# Side-chain swaps in a nanobody against a Thermaceae S24 family peptidase

Target, an S24 family peptidase from Thermaceae (possibly a single domain): MARYRIPVVDAGAGPPMWSEEAEYIVLHIPELRGKSERELFAVRVHGDSMEPTLKERDVVVFWTQGAVEPGRIVAVHVHWDGVVIKRLQRHGDTWYLYSDNPEHPPVPLHEADKVLGVAVNLVRKI

Starting nanobody, numbered sequentially along the chain: QVQLVESGGGLVQAGGSLRLSCAASGRIVYIFVMGWFRQAPGKEREFVAAIEWFGGSTYYADSVKGRFTISRDNAKNTVYLQMNSLKPEDTAVYYCAAMAITEEGDRLVVYFYWGQGTQVTVSS

All structures and changes in binding described here are computed predictions, and none has been measured.

## Trial 1: Y59L

Y59L is likely to bind far worse than the starting design, the first incumbent. The binder's Y59, in CDR2, rests against target loop residue G14, whereas the leucine variant cannot be placed reliably. A flat ring may cover this exposed backbone better than a shorter, branched side chain.

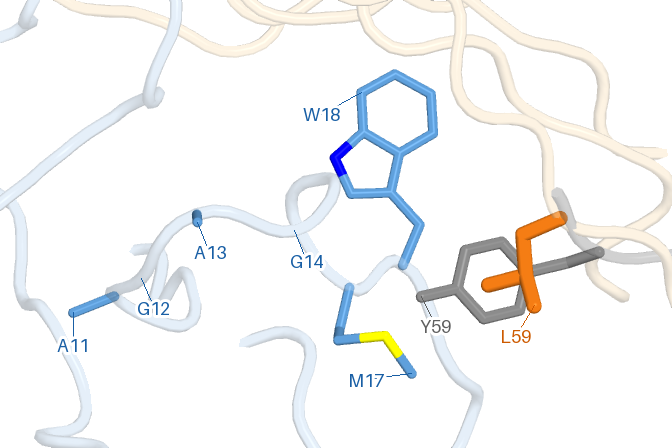
Y59L near target G14, with the old side chain in gray, the new one in orange and target residues in blue. In every panel, a dashed line is a polar contact in that particular model; a bond that most other predictions lack is treated as absent in the text.

## Trial 2: M99L

The M99L variant is predicted to bind about as well as the incumbent. Either side chain at this CDR3 position touches target P7, suggesting that a similar hydrophobe suffices. Binder Y30 gains a hydrogen bond to the backbone of target V83 and binder F47 meets target P15, without net benefit. M99 stays.

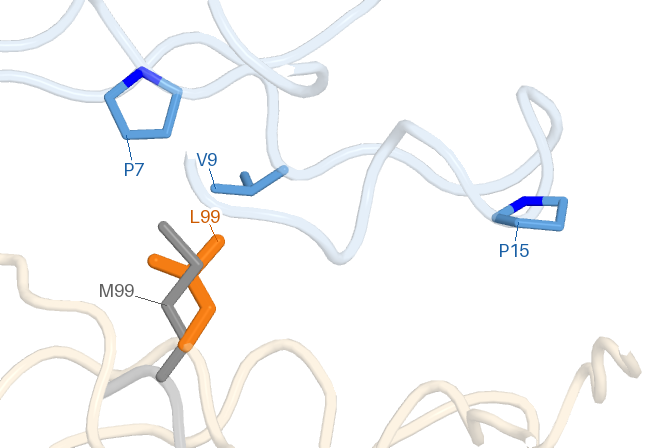
M99L with target P7, V9 and P15.

## Trial 3: G35N

With G35N, the binder is a stronger predicted hit and becomes the incumbent. The CDR1 glycine has no steady contact, while asparagine just grazes target P16 and W18, and the binder's framework F47 now meets P16. The side chain may fill spare room beside this target loop, though such light contact explains little.

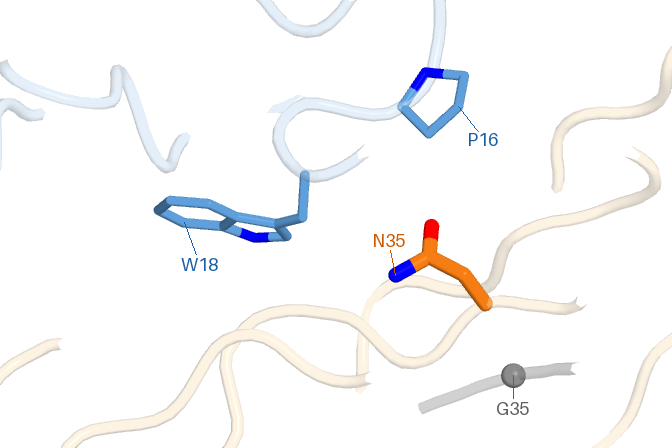
G35N beside target P16 and W18.

## Trial 4: R107Y

Relative to the incumbent, R107Y makes the modelled interaction much weaker. The CDR3 arginine forms a salt bridge with target E39 and lies against target Q65. The tyrosine variant has no dependable binding mode, plausibly because a neutral ring cannot replace the charge pairing.

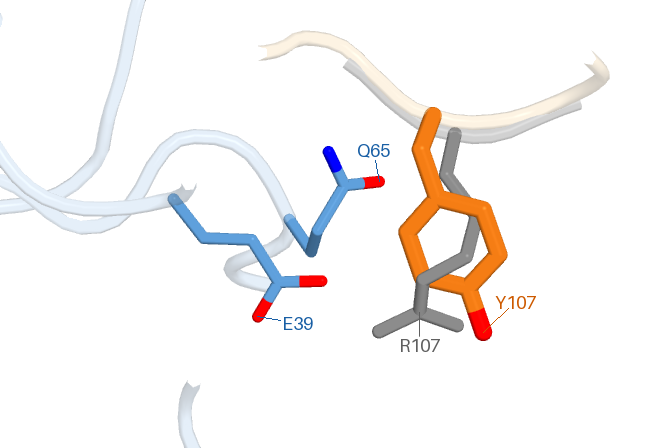
R107Y with target E39 and Q65.

## Trial 5: V110E+F112I

V110E+F112I is expected to reduce affinity sharply. In the incumbent's CDR3, V110 makes a backbone-to-backbone hydrogen bond with target R38 and leans on target F41, while F112 touches target W18. The variant finds no convincing placement. Either a charge beside F41 or the loss of a ring beside W18 could be responsible.

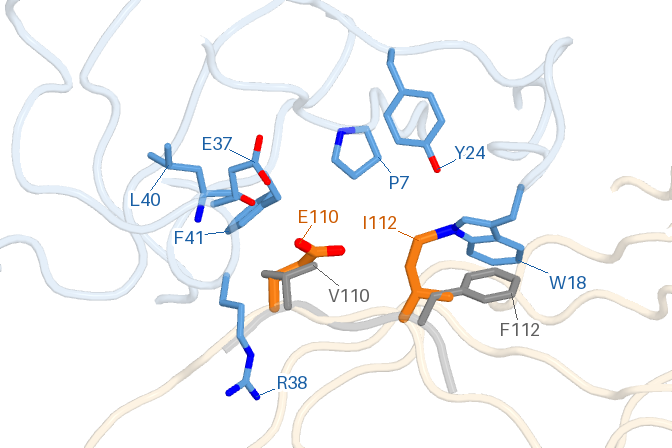
V110E+F112I with target residues including W18, R38 and F41.

## Trial 6: F54K

For F54K, the forecast is much poorer binding. The CDR2 phenylalanine lies against target H77 and G82. Lysine keeps G82 and donates a hydrogen bond to the backbone of target D81, but leaves H77. An exposed hydrogen bond is probably poor compensation for ring packing.

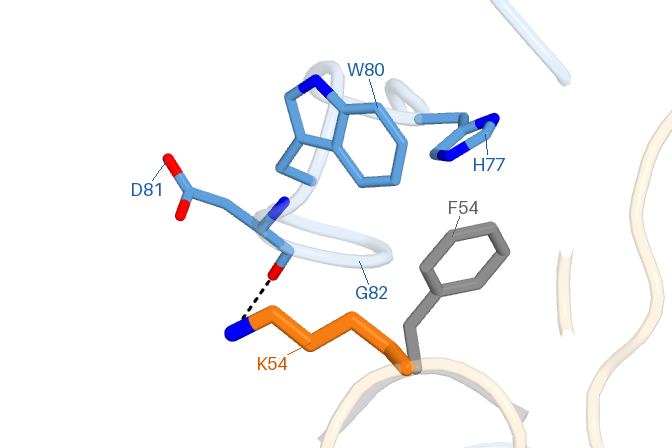
F54K near target H77, W80, D81 and G82.

## Trial 7: F32S

The F32S variant is predicted to be a far worse binder than the incumbent. F32, in CDR1, contacts the hydrophobic target residues V9 and F41. With serine the complex is not confidently modelled, presumably because a small polar group leaves this patch uncovered.

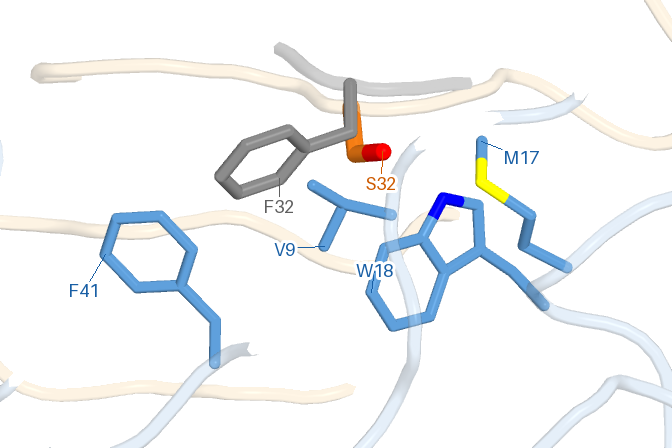
F32S, laid onto the earlier design's pose, with target V9, M17, W18 and F41.

## Trial 8: I101L

The binder carrying I101L is a weaker computed hit than the incumbent. In CDR3, isoleucine touches target F41 and L116; leucine keeps L116 but trades F41 for target T64. Binder F47 also picks up target P15. Because the isomers differ only in branching, shape seems to matter here as well as hydrophobicity.

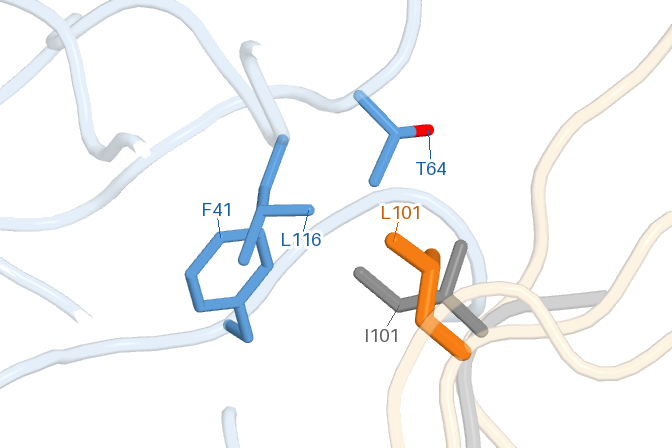
I101L among target F41, T64 and L116.

## Trial 9: N35K

N35K strengthens the predicted interaction and gives a new incumbent. Where asparagine only brushes target P16 and W18, the longer, positive lysine reaches a salt bridge with target E23.

The binder also shifts. Its Y30 gains a hydrogen bond to target H77, and its F32 meets target V83 and L116, while binder F47, F54 and I101 lose target P16, G82 and F41, respectively. The benefit may come from the charge pair, the repositioning or both.

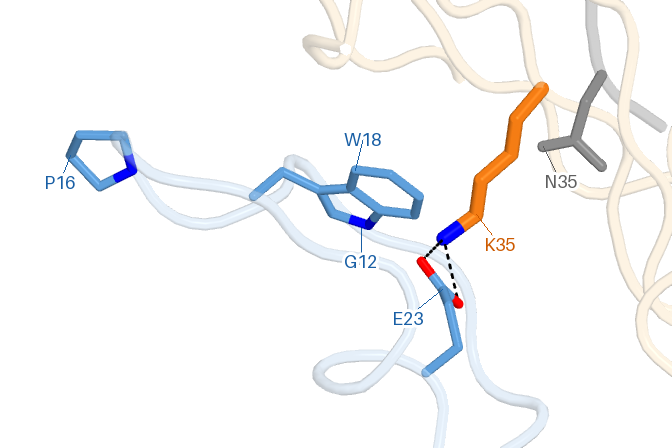
N35K with target G12, P16, W18 and E23.

## Trial 10: V109W+V110T

In the modelled complex, V109W+V110T lowers affinity greatly. In CDR3, tryptophan extends position 109's contact from target R38 to E39. Threonine at 110 keeps the backbone bond to R38 and the contact with target F41, loses target P7, and adds hydrogen bonds to the target backbone at E37, R38 and L40.

The binder moves, regaining some earlier contacts but losing those that its Y30 and F32 acquired in trial 9. That displacement may outweigh the added bonds, although neither swap can be blamed alone.

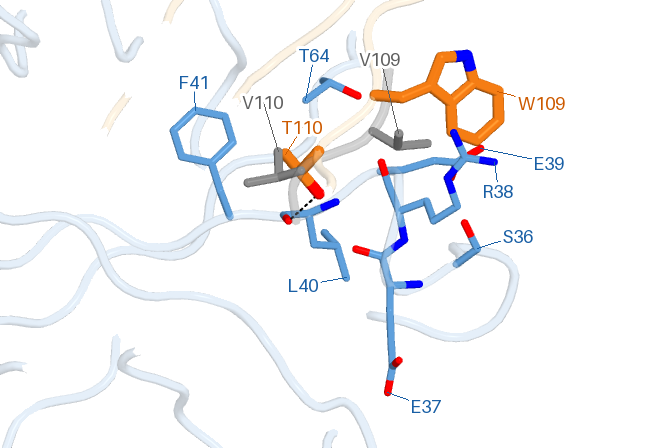
V109W+V110T with target residues S36 to F41 and T64.

## Trial 11: V109L

V109L likely means worse binding. Leucine still lies against target R38, but the surroundings change: binder Y111 now packs against and hydrogen-bonds to R38, while binder E104 loses its salt bridge to it. The binder's Y30 also loses its bond to target H77, and its Y59 leaves target A11. The larger side chain may disturb how CDR3 fits around the arginine.

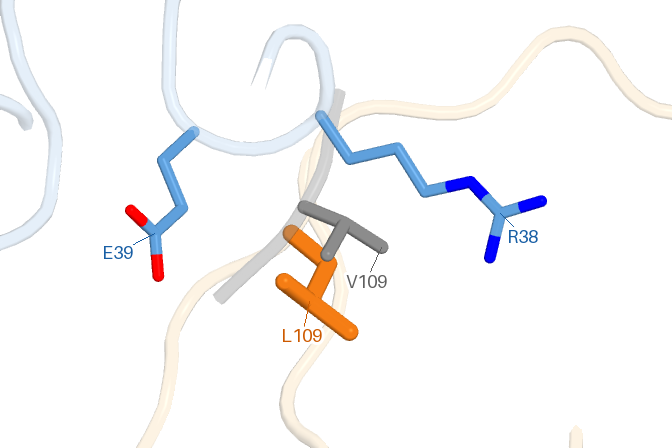
V109L beside target R38 and E39.

## Trial 12: Y30V+E52K

The Y30V+E52K variant is a better predicted binder and takes over as incumbent. In CDR1, valine retains target H77 and L116 but gives up the tyrosine's hydrogen bond to H77 and its contact with target V83. In CDR2, E52 merely touches target A11, whereas lysine forms a salt bridge with target D10, hydrogen-bonds to the G14 backbone and lies along P16.

As the binder resettles, its V29 meets target K114, and its V33 and K35 meet target W18. K35 loses the E23 salt bridge, and binder F32 leaves target F41 and L116. Charge reversal near D10 is a plausible source of the gain, but the swaps are not tested separately.

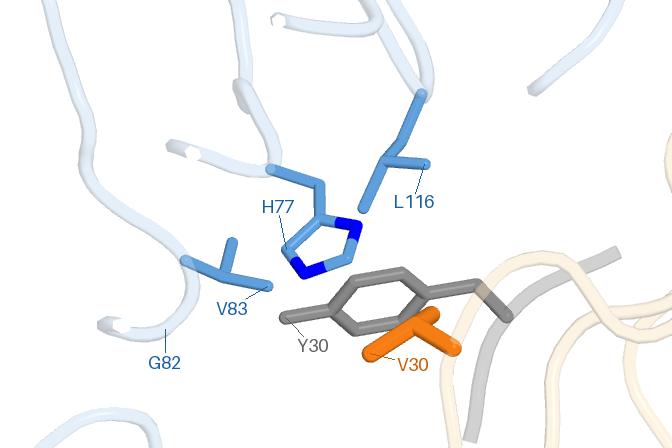
Y30V with target H77, G82, V83 and L116.

## Trial 13: I101R

With I101R, the binder is a far weaker predicted hit than the incumbent. Isoleucine sits against target F41 and L116, and the arginine variant has no reliable docking position. Together with I101L, this suggests a hydrophobic site that is selective for shape and unsuited to a long, charged residue.

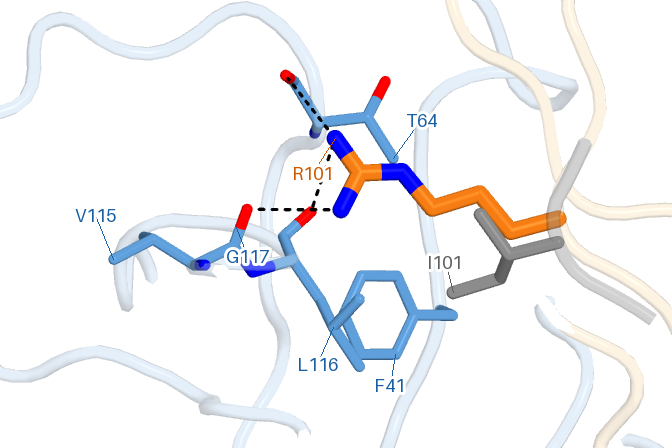
I101R with target residues including F41, T64 and L116.

## Trial 14: F32L

Compared with the incumbent, F32L weakens the computed interaction substantially. Phenylalanine now spans target V9 and V83, but leucine reaches only V9. Binder V33 and K35 lose target W18 and binder F37 loses target E20, although binder Y111 gains target R38. Since serine also fares badly, the site appears to need the ring's size and shape.

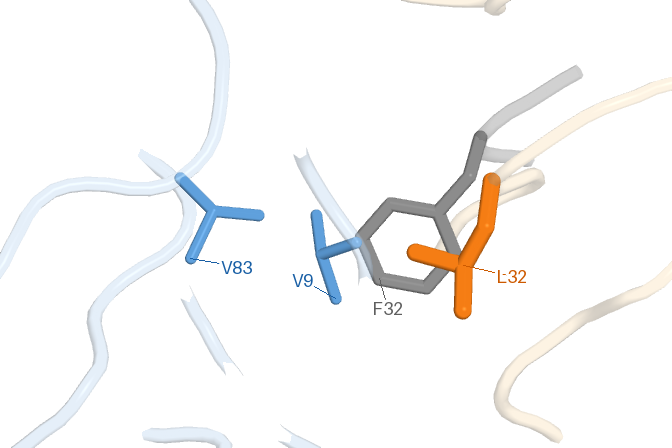
F32L with target V9 and V83.

## Trial 15: V109A

V109A is predicted to cause a large drop in affinity. Alanine scarcely reaches target R38, against which valine packs. Binder V110 and Y111 make new contacts with R38, including a hydrogen bond from Y111, while binder V33 loses target W18. The neighbours apparently cannot make up for the missing methyl groups.

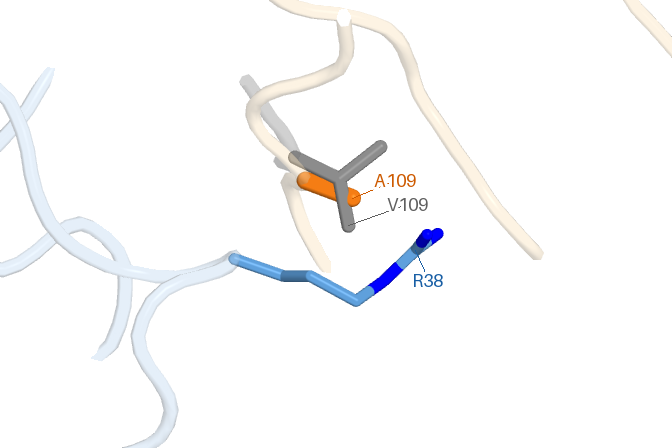
V109A beside target R38.

## Trial 16: V109D

The outlook for V109D is much weaker predicted binding. Aspartate replaces valine's packing with a salt bridge to target R38, but binder E104 loses its own bridge to that residue, and binder V33 and K35 lose target W18. One charge pair seems merely to displace another. With larger and smaller residues also faring worse, valine's compact hydrophobic shape looks the best fit among those tried.

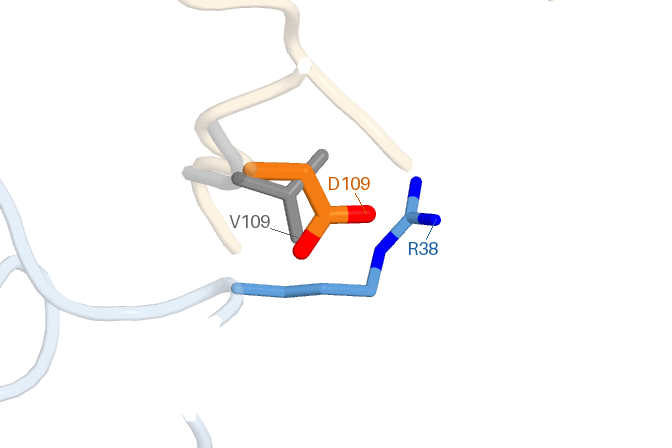
V109D beside target R38.

## Trial 17: K52V

The K52V variant is expected to bind far less well than the incumbent. Valine only skims target G12, giving up lysine's salt bridge to target D10, its hydrogen bond to the G14 backbone and its contact with P16. This supports a role for lysine's reach and charge, without establishing how much of trial 12's gain it supplies.

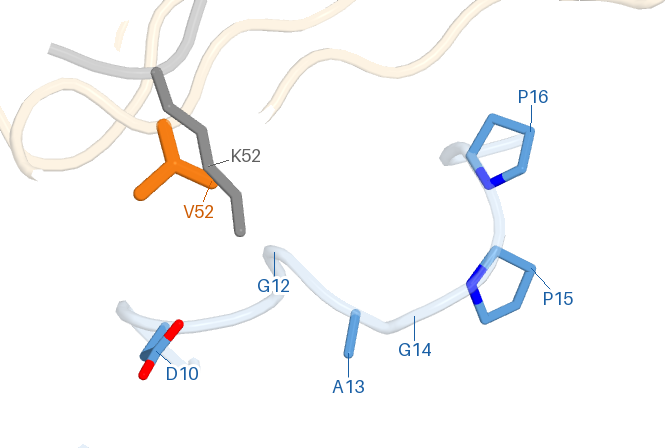
K52V near target D10, G12, G14 and P16.

## The resulting design

The best design is the incumbent from trial 12, which differs from the start by Y30V+G35K+E52K. It is predicted to bind far better than the starting nanobody, with moderate confidence in the modelled interface.

Final sequence: QVQLVESGGGLVQAGGSLRLSCAASGRIVVIFVMKWFRQAPGKEREFVAAIKWFGGSTYYADSVKGRFTISRDNAKNTVYLQMNSLKPEDTAVYYCAAMAITEEGDRLVVYFYWGQGTQVTVSS

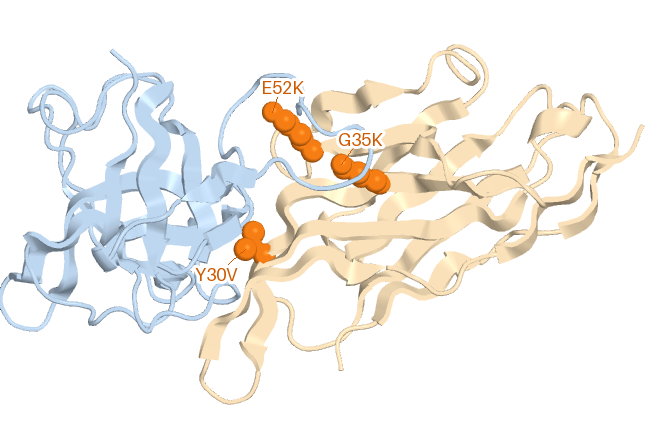
The final complex, with the target in pale blue, the binder in pale orange and side chains that differ from the start as orange spheres.

## What the predictions favor against this target

On the target's hydrophobic strands and neighbouring residues, the predictions favor closely fitting binder side chains: F32 across target V9 and V83, I101 against F41 and L116, and F54 over H77 and W80 to G82. Binder position 99, beside target P7, accepts methionine or leucine. Valine at 30 is supported only in combination with K52.

Along the target segment from D10 to E21, they favor long, positive side chains and an aromatic ring. Binder K52 pairs with target D10, K35 lies against target W18 and hydrogen-bonds to the E21 backbone, and Y59 covers target P15 and P16.

Around target R38 and E39, they favor keeping the original CDR3, with salt bridges from binder E104 and R107, compact packing from V109 and a backbone hydrogen bond from V110.

The swaps to avoid are those that remove the rings at binder positions 32, 54 and 59, neutralize 52 or 107, or alter the shape or charge of 101 or 109. A new hydrogen bond or salt bridge is no assurance of better predicted binding when it comes at the cost of existing packing.